The starting design is a 122-residue nanobody that sits against a mostly helical patch of an Hpt domain-containing protein from Eubacteriales.

Target: MTIKQCYQAMGADFEEIFQRIPSEAMIRKFAVKFPEDKSFAELTKALEQGDVETAFRAAHTIKGLCLTLGFSHLTAPASELTELLRAGRLDGSEALYDQLAQAYNRTVELLRAVD

Starting design: EVQLVESGGGVVQPGRSLRLSCAASGFISDDDAIHWVRQAPGKGLEWIGNIFLKGVPAYNPSLKSLVTISRDDSTNTLYLQMNSLRAEDTAIYYCARSSFAGMGDISDFESWGKGTLVTVSS

A model of the two together, with the target as the first chain:
């Protein structure tokens, strides 16, 4: 599938990122690298270890990538988790992590199908 | 340890053109962007546009017809060309670097120059 079709399938707004990066080829280049970013795996590990500071930095990076790439379907759970962790809290992080993980795994699956 | 130095500011008459420079030093990743941002007296920060090291420039839609961003790879210098300057273009002009993850929010820009003042006055 094309990168534009991939954005439609994930429920993201392709025109939003096009205003900031006015090249479909560049959007494709950066978007297909999203599954290679290690921040999600780092988030998972840090939460398992109760390492709130590392978890915060990982979640903040994921939020930033989602904002830049226009992955609006991920931005809300990523933002909520980032703010919880910024406050130094782990209470409620499991539910936010589960929401983020489900949307993240679907997003990665779709991106791997891009031609 | 990225360092950014703006230059080319000064007093110009309305209707004239001005080109600002941003000399960059230190390591800049292929995924980083260099941005032009301005701040008029008593106003907030206004994003002008950006460029990736290997990409095309992107612009604030409200300024797109007034400015051009270009880059000289041999000198690692970014330029902001401004045309038909008006009094409301009076501002401090900054260049700033963001990672790809930070470019969606000005508050996440990582390295800032100290700015160069442009005054448009009769």
């Amino acid at each position: 599938m094309t990168i534009k079709q991939c954005y439609q399938a994930m429920g993201a707004d392709f025109e939003e990122i096009f205003q900031r990066i006015p090249s479909e080829a560049m959007i494709r280049k950066f978007a297909v690298k999203f599954p290679e970013d290690k921040s999600f795996a780092e988030l998972t590990k840090a939460l398992e270890q109760g390492d709130v500071e590392t978890a915060f930095r990982a979640a903040h990076t994921i939020k930033g990538l989602c904002l830049t790439l226009g992955f609006s379907h991920l931005t809300a759970p990523a933002s909520e988790l980032t703010e919880l962790l910024r406050a130094g809290r782990l209470d409620g992080s499991e539910a936010l992590y589960d929401q983020l993980a489900q949307a993240y795994n679907r997003t990665v699956e779709l991106l791997r199908a891009v031609d | 340890e990225v360092q950014l130095v703006e230059s080319g500011g000064g007093v110009v008459q309305p209707g004239r053109s001005l080109r600002l420079s941003c000399a960059a030093s230190g390591f800049i990743s292929d995924d980083d962007a260099i941005h032009w941002v301005r701040q008029a007296p008593g106003k907030g920060l206004e994003w002008i546009g950006n460029i990736f090291l290997k990409g095309v420039p992107a612009y604030n839609p409200s300024l797109k017809s007034l400015v051009t961003i270009s880059r000289d790879d041999s000198t690692n210098t970014l330029y902001l060309q401004m045309n038909s300057l008006r009094a409301e273009d009076t501002a401090i002009y900054y260049c700033a670097r963001s990672s790809f993850a930070g470019m969606g929010d000005i508050s996440d820009f990582e390295s800032w120059g100290k700015g160069t003042l442009v005054t448009v006055s009769s």

Residues are numbered sequentially along each chain, not by an antibody scheme. In the binder's CDR3, F100 nestles among target I21, F30, L65, T68 and L69, flanked by binder A101 and M103. From CDR2, F52 meets target I21 and M26, and A58 rests on target P22. From CDR1, D31 lies against target F30.

All structures, and all gains or losses in binding, are computed rather than measured. Each trial edits the incumbent, the best design so far.

Problem: Is G55W with A58D a favourable change for binding the target?

Solution: No, it is predicted to be unfavourable, and the starting design stays. In CDR2, G55 grazes target M26 and A58 rests on target P22. The variant cannot be placed reliably. A bulky indole or a charge beside proline may fit poorly, but no contacts confirm this.

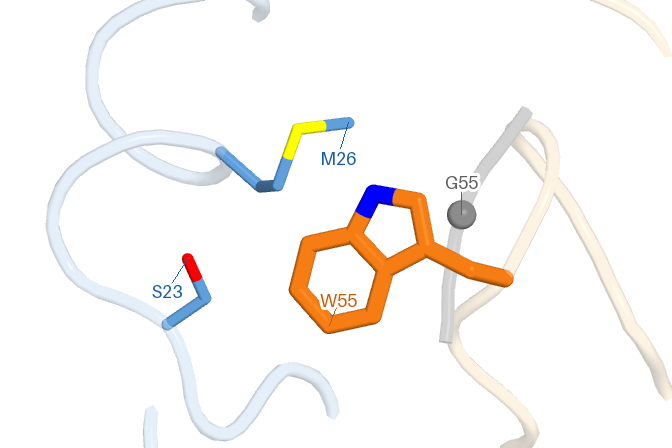
G55W beside target S23 and M26, with the old side chain in gray, the new in orange and target residues in blue. Here and below, any dashes link polar atoms that lie close in one sampled model; some don't hold up in repeat predictions, and the text doesn't count them.

Problem: Would the P57A, A58G variant bind more weakly than the incumbent, or more strongly?

Solution: Much more strongly, by prediction, and it becomes the incumbent. Binder position 57 skims target P22 before and after, while G58 trades alanine's packing there for light contact with target Q19, R20 and P22. Nearby, binder Y59 gains a backbone-to-backbone hydrogen bond with target Q19, and framework W47 settles on target R20, although binder K54 now approaches the like charge of target K29. A trimmer, more flexible CDR2 may seat better, but neither edit can be credited alone.

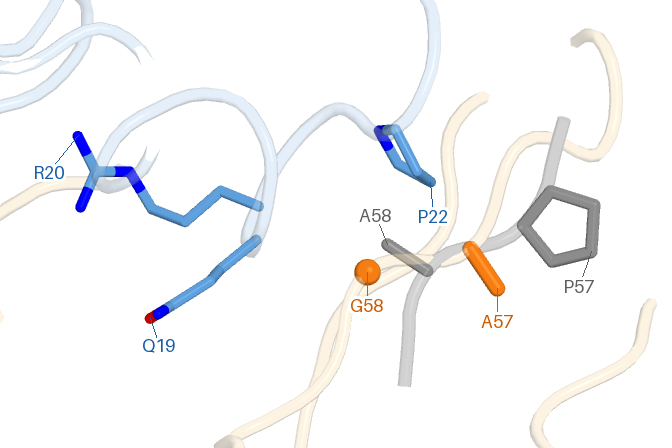
A58G and P57A with target Q19, R20 and P22.

Problem: Following V56I and A101T, how does the binder compare with the incumbent?

Solution: It is predicted to bind worse, so neither edit is kept. In CDR2, V56 touches target P22 and M26, whereas I56 keeps only P22. In CDR3, T101 meets target L65 as alanine does, but binder M103 loses target R20. The larger side chains may nudge a close fit out of place.

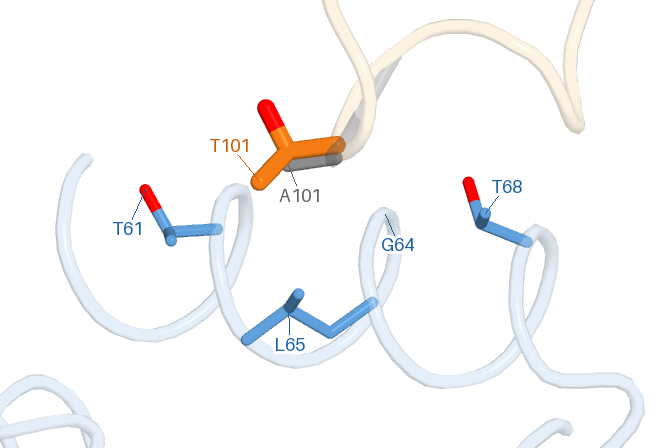
A101T with target T61, G64, L65 and T68.

Problem: Do Y59T and M103N confer improved recognition of the target?

Solution: No, predicted recognition worsens greatly, and the incumbent stands. Its Y59 bonds to the backbone of target Q19, and its M103 lies against target R20 and T68. The variant has no dependable placement. Short, polar asparagine is plausibly a poor substitute for methionine's long nonpolar chain, though Y59T may share the blame.

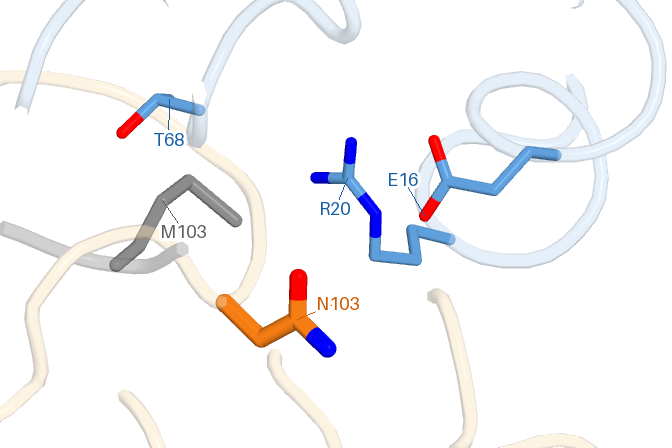
M103N with target E16, R20 and T68.

Problem: Should we expect A57Y and Y59T to boost binding?

Solution: No, expect a decline, and both edits are dropped. Binder Y57 only brushes target R20 and P22, adding little to alanine's light touch on P22. Binder T59 lacks the backbone bond to target Q19, and binder M103 leaves target R20. A side chain can evidently influence a bond made by the backbone.

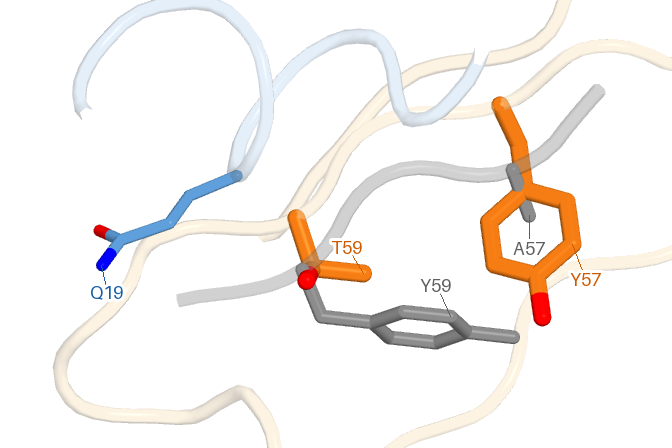
Y59T and A57Y with target Q19.

Problem: Do N50T and Y59T strengthen the binder's hold on the target?

Solution: No, modelled binding gets weaker, and the incumbent remains. In CDR2, N50 grazes target R20, while T50 finds no lasting partner. Again binder T59 lacks the bond to target Q19, and binder M103 loses target R20. The repetition points to Y59T, though that edit is not tested alone.

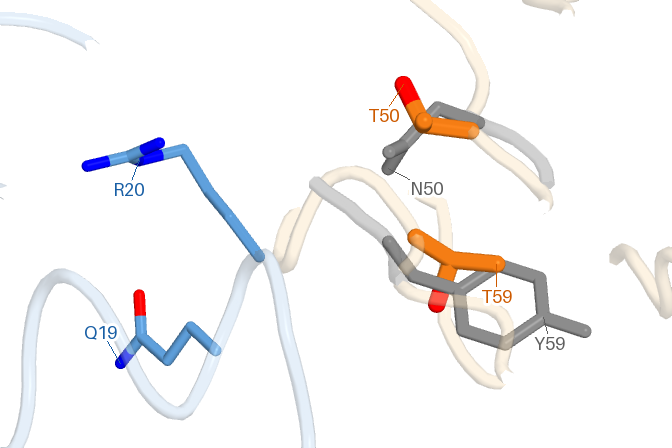
Y59T and N50T with target Q19 and R20.

Problem: Is F52Y with Y59L a favourable change for binding?

Solution: No, it is predicted to be highly unfavourable and is set aside. Binder L59 preserves the backbone bond to target Q19, but binder Y52 gives up target I21 and M26 for target F30. Its added hydroxyl may be unwelcome at the original nonpolar site. Binder K54 no longer sits close to target K29, which does not rescue the variant.

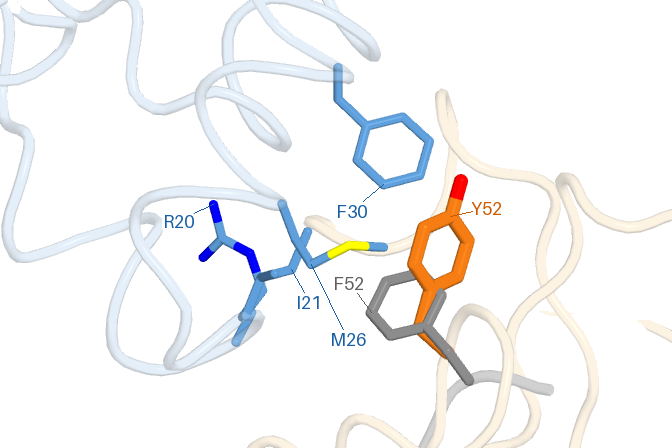
F52Y with target R20, I21, M26 and F30.

Problem: Would the D105S, D108G variant bind more weakly than the incumbent, or more strongly?

Solution: Far more weakly, the prediction says, so the incumbent stays. In its CDR3, D105 forms a salt bridge with target K63, and D108 hydrogen-bonds to target H60. Without these carboxylates the model finds no convincing arrangement, suggesting that one or both help orient the loop.

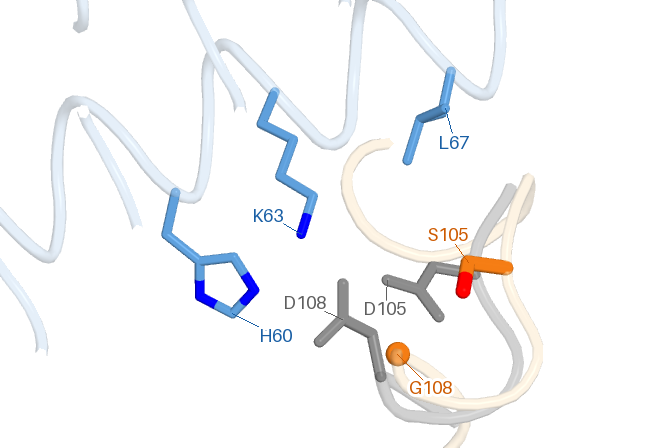
D105S and D108G laid onto the incumbent's pose, with target H60, K63 and L67.

Problem: Following F52Q and A101K, how does the binder compare with the incumbent?

Solution: It is predicted to bind much worse, and both edits are discarded. Binder F52 normally covers target I21 and M26, and binder A101 meets target L65. Where the variant sits is uncertain, but polar glutamine and long, charged lysine both seem ill suited to these hydrophobic partners.

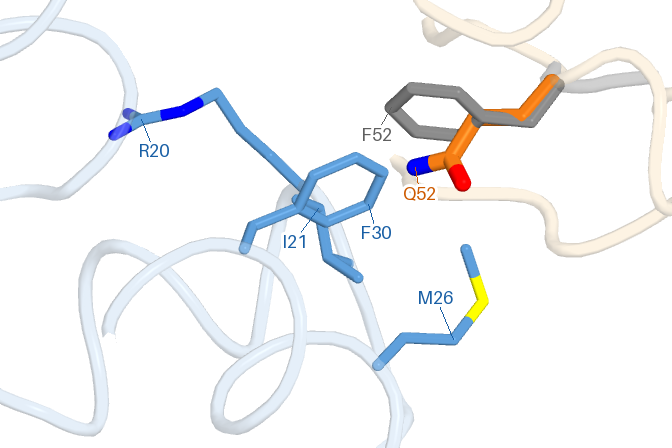
F52Q laid onto the incumbent's pose, with target R20, I21, M26 and F30.

Problem: Do G58Q and D105E improve recognition of the target?

Solution: No, computed recognition worsens sharply, and the incumbent holds. Where glycine makes only light contact, binder Q58 presses against target R20 and hydrogen-bonds to it. Binder E105 keeps the salt bridge to target K63 and reaches target L67. Yet the whole binder shifts, parting its W47, V56 and Y59 from target R20, P22 and Q19, respectively. The new contacts seem to cost more than they bring.

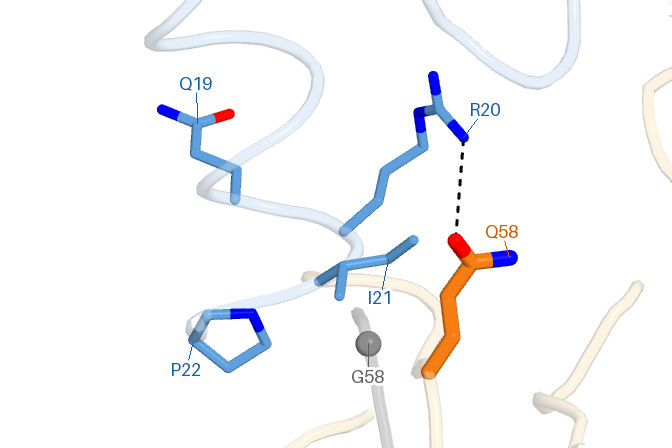
G58Q with target Q19, R20, I21 and P22.

Problem: Should we expect K54N and G102R to boost binding?

Solution: Yes, a large boost is predicted, and this variant becomes the incumbent. In CDR2, neutral N54 skims target M26 and removes the positive charge beside target K29. In CDR3, R102 brushes target H60, T61 and T68, where glycine reaches only T68. Binder N50 also gains a hydrogen bond to the backbone of target R20. Relief of repulsion is a plausible cause, but the two edits' shares cannot be separated.

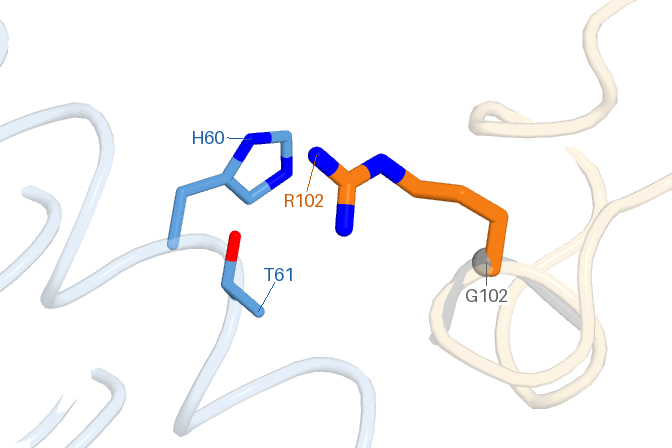
G102R with target H60 and T61.

Problem: Do V56D and R102Y strengthen the binder's hold on the target?

Solution: No, predicted binding gets much weaker, and neither edit is kept. Binder Y102 lies more firmly on target H60 and T61 than arginine does and hydrogen-bonds to the latter, while binder M103 gains target I21 and a backbone bond to target T68. However, binder D56 keeps target P22 but loses target M26. A carboxylate on this nonpolar patch may outweigh those gains.

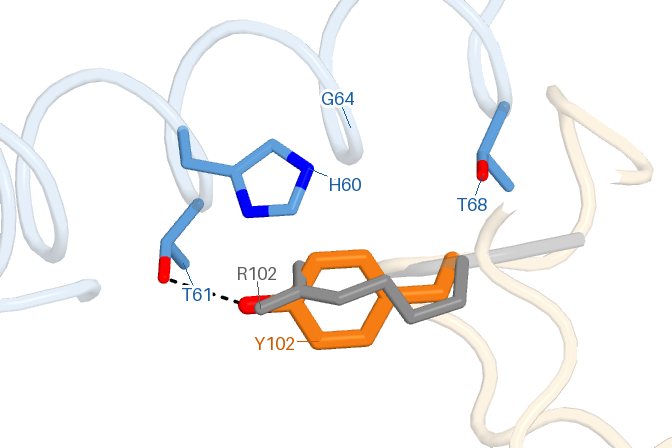
R102Y with target H60, T61, G64 and T68.

Problem: Is D31E with D108G a favourable change for binding?

Solution: No, it is computed to be unfavourable, and the incumbent stands. Binder E31 retains the contact with target F30 and, being longer, reaches target K33 for a salt bridge. Binder G108 forfeits the hydrogen bond to target H60, which may be worth more than the new bridge.

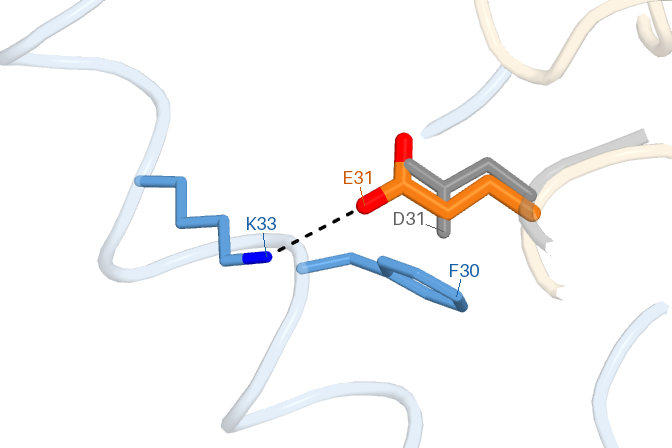
D31E with target F30 and K33.

Problem: Would the N54Y, F100Y variant bind more weakly than the incumbent, or more strongly?

Solution: Much more weakly, by prediction, so both edits are dropped. Binder position 54 moves its light touch from target M26 to K29. Binder Y100 keeps target F30, L65 and the backbone bond to T68, but loses its packing against target I21, T68 and L69. Binder N50 and M103 both let go of target R20. New links from binder D31 to target K29, and from binder M103 to target I21 and T68, do not compensate. The hydrophobic pocket probably accommodates a hydroxyl poorly.

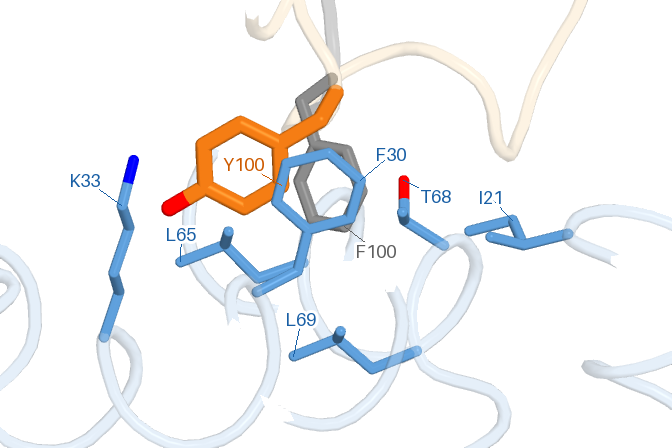
F100Y with target I21, F30, K33, L65, T68 and L69.

Problem: Following R102G and D108S, how does the binder compare with the incumbent?

Solution: It is predicted to bind worse, and the incumbent remains. Back at glycine, binder position 102 loses its light contact with target H60 and T61. Binder S108 merely grazes target H60, without aspartate's hydrogen bond. Binder M103 gains target I21, but the looser hold around the histidine appears to matter more.

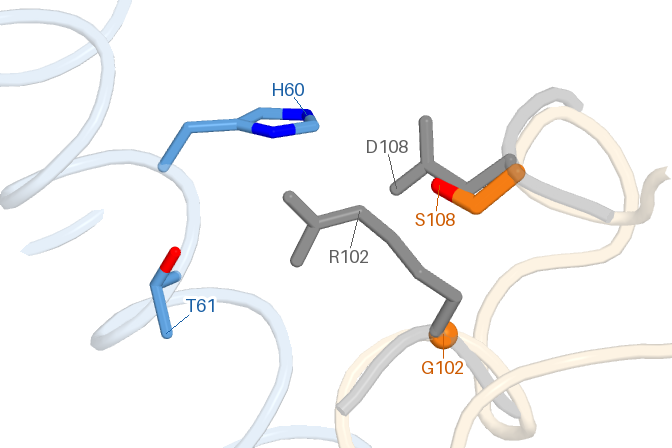
R102G and D108S with target H60 and T61.

Problem: Do D31Y and F100E confer improved recognition of the target?

Solution: No, predicted recognition worsens greatly, and neither edit is kept. Binder Y31 extends aspartate's contact with target F30 to target K29 and K33. Binder E100 forms a salt bridge with target K33 but abandons the hydrophobic pocket and the backbone bond to target T68. Although binder M103 gains such a bond, binder N50 and D108 lose theirs to target R20 and H60. Losing the ring from the pocket is the likeliest cause.

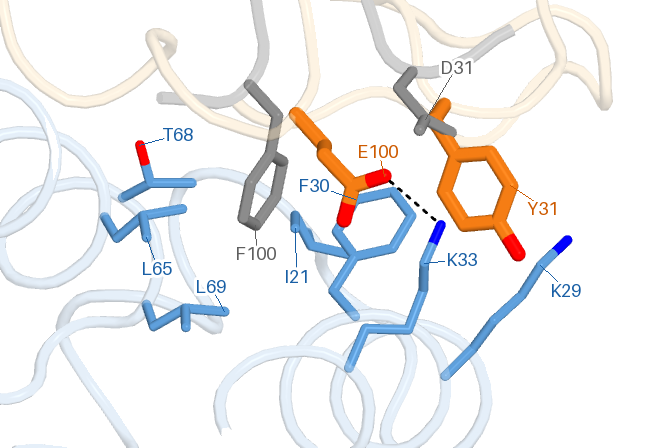
F100E and D31Y with target I21, K29, F30, K33, L65, T68 and L69.

The best design overall carries P57A, A58G, K54N and G102R. It is predicted to bind far better than the start, and its interface is modelled with confidence.

Final design: EVQLVESGGGVVQPGRSLRLSCAASGFISDDDAIHWVRQAPGKGLEWIGNIFLNGVAGYNPSLKSLVTISRDDSTNTLYLQMNSLRAEDTAIYYCARSSFARMGDISDFESWGKGTLVTVSS

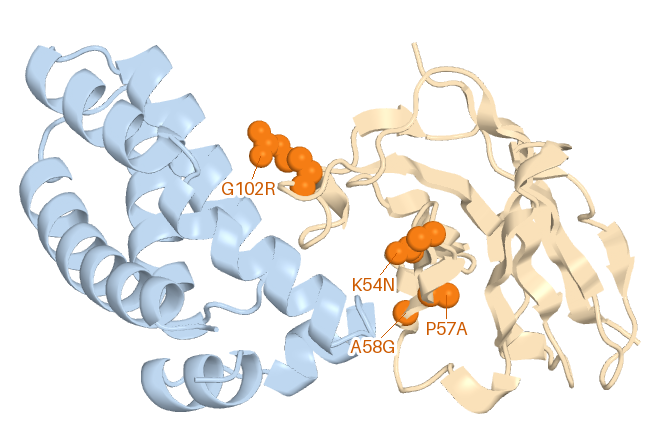
The whole final complex, with the target in pale blue, the binder in pale orange and the side chains that differ from the start as orange spheres.

Since every trial pairs two edits, this target's preferences at single positions are inferences. The predictions favour a nonpolar core on the binder: F100 in the pocket of target I21, F30, L65, T68 and L69, with F52 and V56 over target I21, P22 and M26. Beside these, they favour a small binder A101 against target L65 and a long M103 across target R20 and T68.

Around that core, they favour alanine and glycine at binder positions 57 and 58, which accompany the backbone bond from binder Y59 to target Q19, while framework W47 and P61 rest on target R20 and Q19. They also favour neutral N54 paired with R102 on the binder, and hydrogen bonds from binder N50 and D108 to target R20 and H60.

The predictions disfavour hydroxyls, amides or charges in the core, larger side chains at binder position 58, threonine at 59 and removal of the aspartate at 108. An extra salt bridge or hydrogen bond brings no predicted benefit here when the same variant gives up established contacts.